The chemical problem at this site on FlgC, a flagellar basal-body rod protein from Xanthomonadales, was to cover greasy surface while accommodating the charges around it. Its helices expose methionines and leucines, which favor shelter from water, near arginines and glutamates, which need water or a polar partner. All structures and binding effects described here are computational predictions and were not measured in a laboratory.

Target sequence: MAIDSILDTVRAGMSQERLRLEAASRNIANANTALPVGVEAQRWQMTVGKDFSAQLQAVPTPTREVSDPGHPLADTEGFVRYARVDMVQEMTTLMTASRGYEANVRSFNLLRGMTLRALDIGAK

Starting binder: SLEEIIEALADSDNPIEKLILELARLMKKEIEEGGDDDPEANNEKFIRAFEKFKESGDYEKFRKLLNQ

The binder, a 68-residue miniprotein with four helices, served as the first running best. Every mutation below was made in the binder.

## Variant 1: N43Y and A49G

N43Y and A49G, both in helix 3, came out ahead in the prediction and entered the running best. Tyrosine kept asparagine's hydrogen bond to the backbone of target V85, lost the one to M87, and lay against R64 and M87. Binder E40 gained a salt bridge to target R64, while binder M27 and I47 lost some packing. Position 49 made no lasting contact either way, so the broad ring was the likelier contributor, though it was not tested alone.

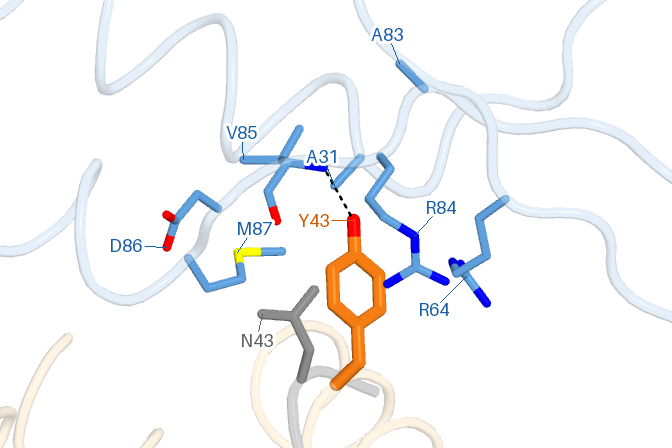
N43Y near target R64, V85 and M87, with the old side chain gray, the new one orange and target residues blue. In every panel, a dashed line is a polar contact in that particular model; the text follows the consensus of the predictions, so the two can differ.

## Variant 2: I5T and N14E

Computed binding fell sharply with I5T in helix 1 and N14E in the following loop, and no reliable complex emerged. Isoleucine had covered target M91 and M95, and asparagine had hydrogen-bonded to target E102. Threonine offers less nonpolar surface, and glutamate would face a like charge, so either could have been responsible.

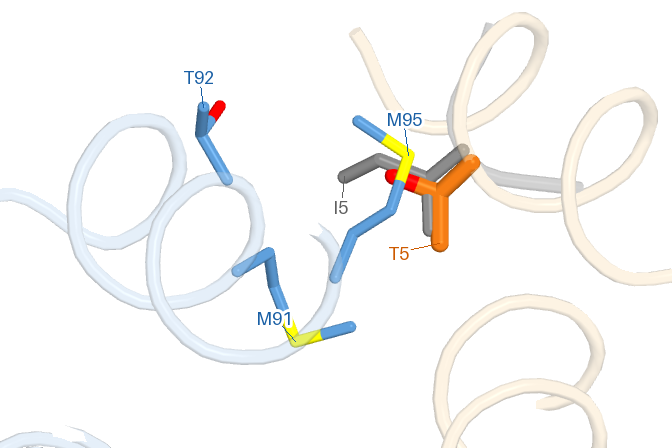
I5T beside target M91, T92 and M95.

## Variant 3: E40G and I47D

The helix 3 pair E40G and I47D was predicted to be strongly deleterious. Glycine gave up the salt bridges to target R64 and R84, and binder E44 also lost its link to R64. Aspartate still touched target N32, but put a charge where isoleucine had offered hydrocarbon, possibly adding a desolvation cost.

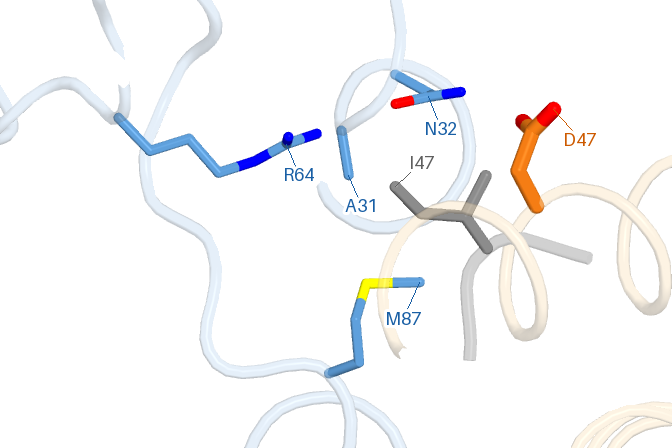
I47D near target A31, N32, R64 and M87.

## Variant 4: I5L and Y43E

Combining I5L in helix 1 with Y43E had a large negative predicted effect. Leucine preserved the contacts with target M91 and M95. Glutamate paired with target R84 but abandoned the tyrosine's packing and backbone hydrogen bond, while binder E40 lost its salt bridges. The new ion pair was probably poor compensation.

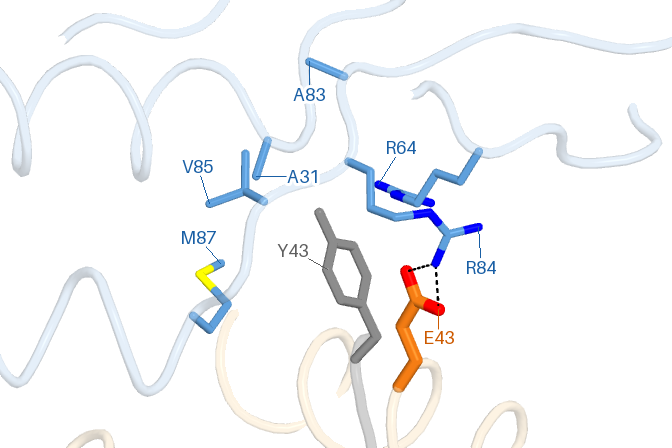
Y43E among target R64, R84, V85 and M87.

## Variant 5: I20L and L23I

I20L and L23I in helix 2 came out far behind in the prediction. The original residues had rested against target L94 and M91, respectively, and the variant could not be placed with confidence. Leucine and isoleucine differ only in branching, which suggested that shape mattered at one or both positions.

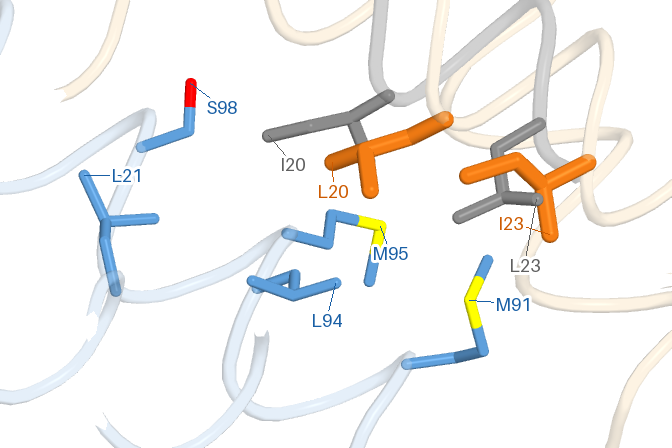
I20L and L23I facing target M91, L94 and M95.

## Variant 6: A8E and L23K

With A8E in helix 1 and L23K, computed binding went down steeply. Alanine had only grazed target M95 and R99, whereas leucine had covered M91. The new binding geometry was uncertain, but a charged lysine would plausibly be a poor partner for that methionine.

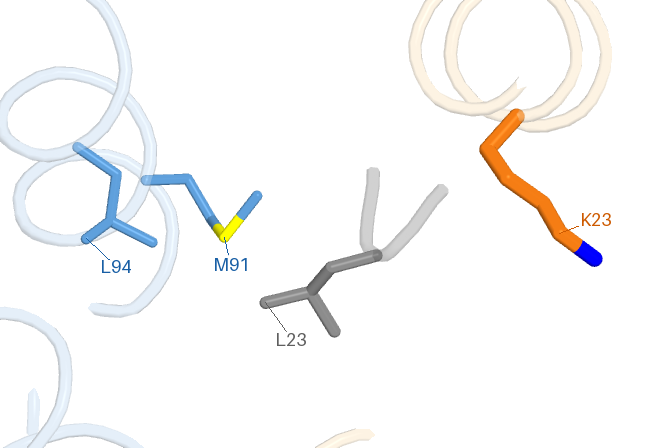
L23K near target M91 and L94, with the variant overlaid on the earlier design's pose.

## Variant 7: F46M

F46M in helix 3 was predicted to be beneficial and was carried forward. Like phenylalanine, methionine contacted target M87 and V88. Binder I47 regained target A31, although binder E40 lost target R64 and binder Y59 lost target A29. The flexible chain may have fitted better than the rigid ring, but the contacts alone did not explain the gain.

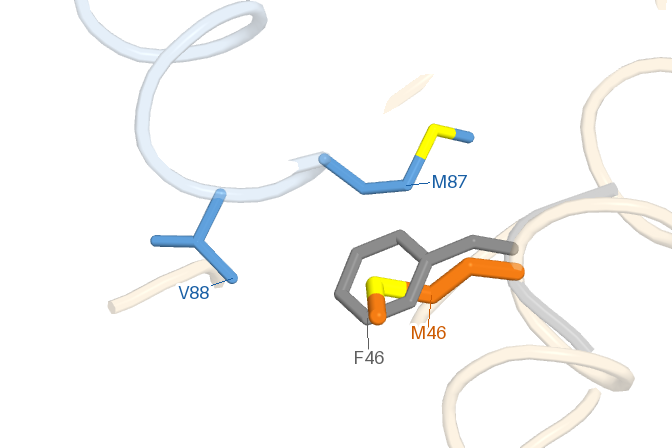
F46M against target M87 and V88.

## Variant 8: F50I and E51D

The predicted effect of F50I with E51D, neighbors in helix 3, was negative. Isoleucine kept phenylalanine's contact with target I28 but exchanged A29 for M87, while aspartate retained the hydrogen bond to target N32. Despite new contacts elsewhere, the smaller side chains may have filled this area less well.

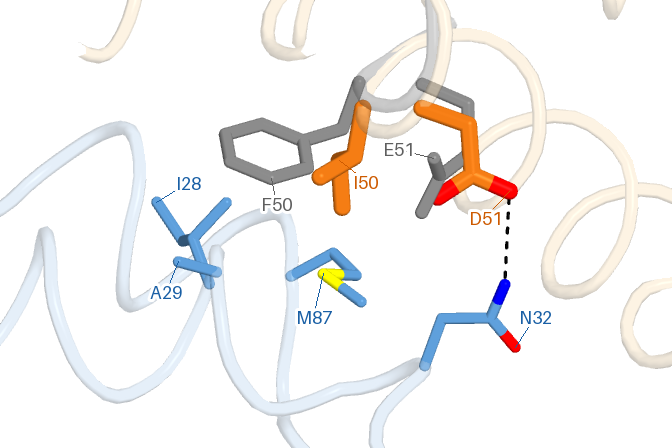
F50I and E51D near target I28, A29, N32 and M87.

## Variant 9: I20L and I47Q

Pairing I20L with I47Q sent computed binding far down and left no dependable model of the complex. The isoleucines had contacted target L94 and the A31–N32 patch, respectively. Altered branching or the polar glutamine could have been at fault.

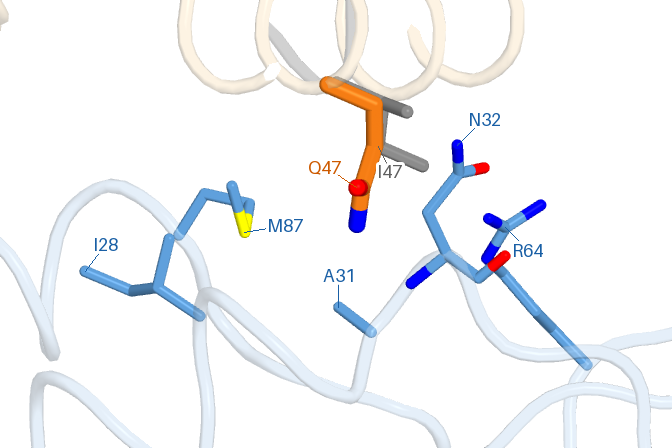
I47Q near target I28, A31, N32 and M87.

## Variant 10: N67Y

N67Y, near the end of helix 4, was predicted to be neutral and was not kept. Asparagine had scarcely reached target R18, whereas tyrosine leaned on target E22 and hydrogen-bonded to it. Binder R63 lost its hydrogen bond to target S25, perhaps cancelling the benefit.

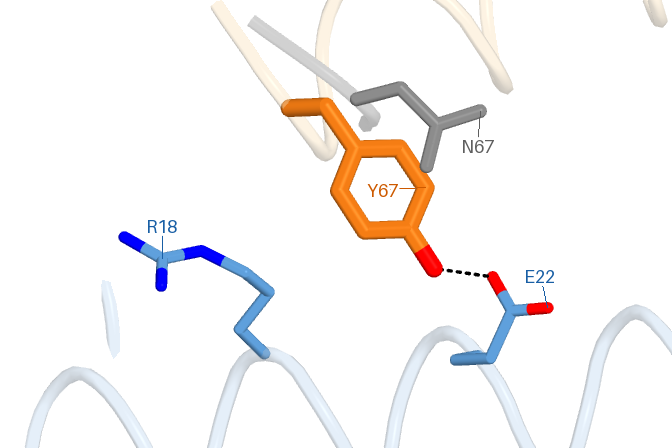
N67Y beside target R18 and E22.

## Variant 11: E44Q and F62M

E44Q in helix 3 and F62M in helix 4 together proved strongly deleterious in the prediction. Neutral glutamine could not maintain the salt bridge to target R64, and methionine only brushed target S25, where phenylalanine had sat firmly. Either loss could have mattered.

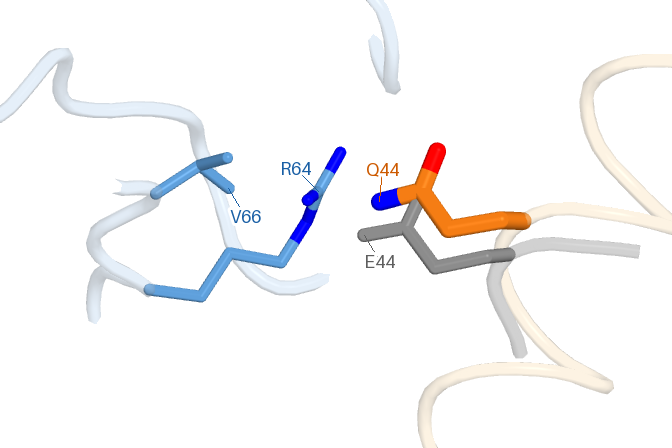
E44Q near target R64 and V66.

## Variant 12: I20Y and F50M

The variant carrying I20Y and F50M finished far behind in the prediction, with no trustworthy placement on the target. Tyrosine added bulk where isoleucine had met target L94, and methionine removed the ring that had covered target I28 and A29. Their effects could not be separated.

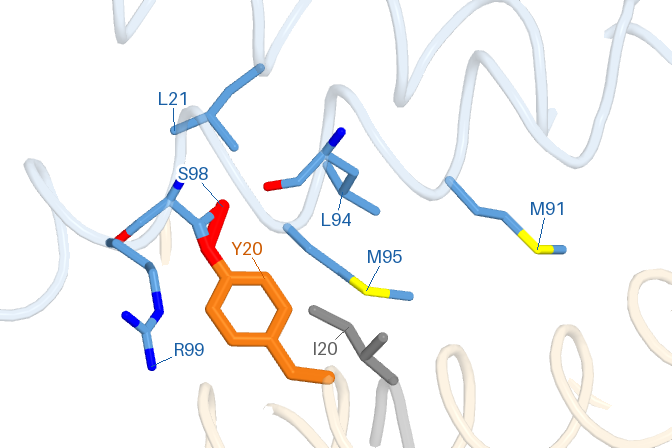
I20Y near target L21, L94, M95 and S98.

## Variant 13: I20W

On its own, I20W lowered computed binding greatly. Tryptophan still reached target L94, but nearby binder E17 lost packing against target S98 and gained a salt bridge to R99. The large ring probably disturbed a close fit. Together with the leucine and tyrosine variants, this suggested a position sensitive to both size and shape.

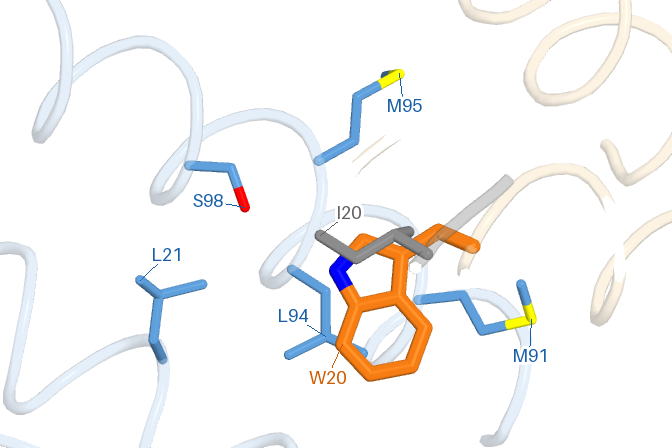
I20W among target L21, M91, L94 and S98.

## Variant 14: M46E and I47P

For M46E with I47P, the predicted effect was strongly negative. Methionine's contacts with target M87 and V88, and isoleucine's with A31 and N32, gave way to an unresolved binding arrangement. Glutamate suits such nonpolar surface poorly, and proline, lacking a backbone amide hydrogen, may have disrupted helix 3.

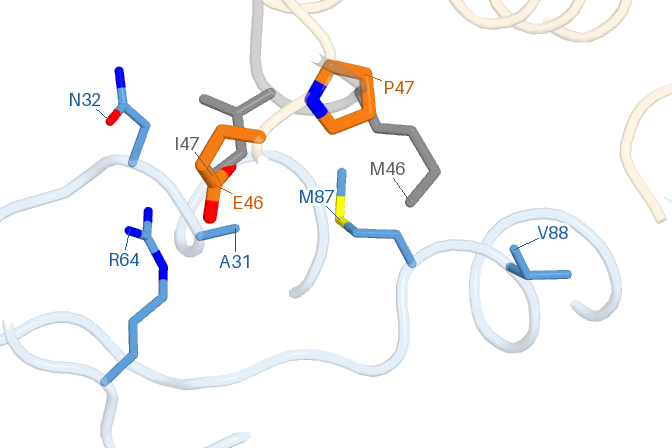
M46E and I47P near target A31, N32, M87 and V88, overlaid on the earlier design's pose.

## Variant 15: E17D and L66I

Computed binding went up with E17D in helix 2 and L66I in helix 4, and both joined the running best. The shorter aspartate kept the hydrogen bond to target S98 but shed the packing there and the bond to R99's backbone. Isoleucine stayed against target L21 and E22, losing a backbone hydrogen bond to R18. Binder F62 newly reached target L21 and L94, so better nonpolar packing may have explained the gain, though neither mutation was isolated.

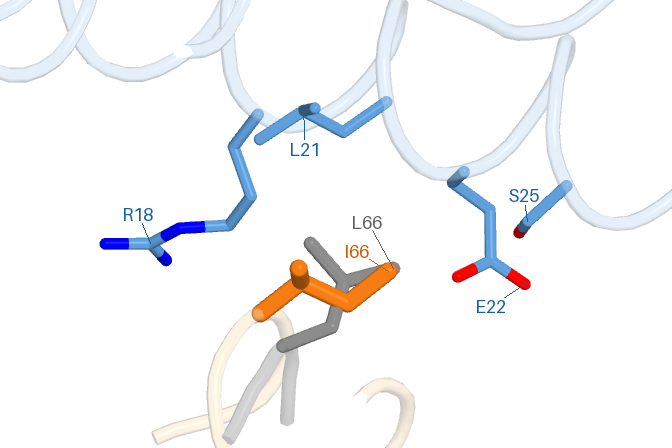
L66I beside target R18, L21, E22 and S25.

## Variant 16: Y43N and M46P

Y43N and M46P came out far behind in the prediction, and the complex could not be modelled reliably. Restoring asparagine removed the ring that had spanned target R64, V85 and M87. Proline replaced another partner of M87 and may also have bent the helix.

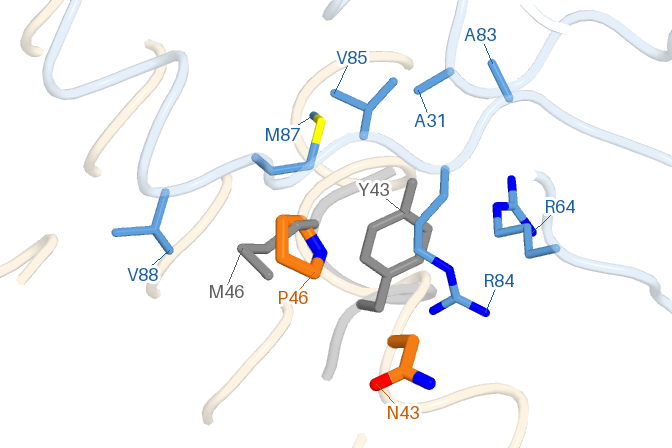
Y43N and M46P near target R64, V85, M87 and V88.

## Variant 17: R63A

R63A in helix 4 was predicted to be deleterious. Arginine had formed a salt bridge with target E22 while sitting near the like charge of target R26, and alanine made no lasting contact. The attraction had apparently outweighed the repulsion.

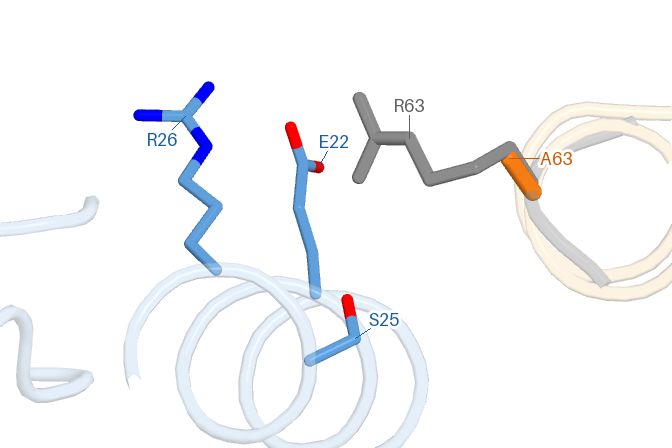
R63A near target E22, S25 and R26.

## What the target asks of a binder

The best design overall was variant 15, carrying N43Y, A49G, F46M, E17D and L66I. Its interface was modelled with confidence, and it came out far ahead of the start in the prediction.

Final binder: SLEEIIEALADSDNPIDKLILELARLMKKEIEEGGDDDPEANYEKMIRGFEKFKESGDYEKFRKLINQ

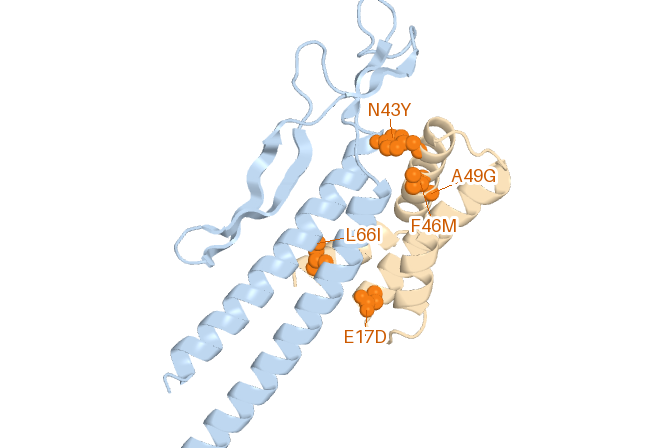
The final complex, with the target pale blue, the binder pale orange and side chains that differ from the start as orange spheres.

The predictions favored well-fitted nonpolar side chains at the center: binder I5, L9, L23 and M27 over target M91 and M95, I20 against target L94, and M46 against target M87. Binder I47 and F50 covered the target's I28–N32 stretch, F62 and I66 met target L21, and Y43 combined packing with a hydrogen bond to the backbone of target V85.

Around this core, the favored design matched polar groups: binder E40 and E44 with target R84 and R64, binder R63 with target E22, and hydrogen bonds from binder N14, D17 and E51 to target E102, S98 and N32.

The predictions argued most directly against tryptophan at binder position 20 and against removing binder R63. On the weaker evidence of paired mutations, they also disfavored other replacements of I20, charges on nonpolar patches, prolines in helix 3, and loss of the acidic side chains facing the target's arginines.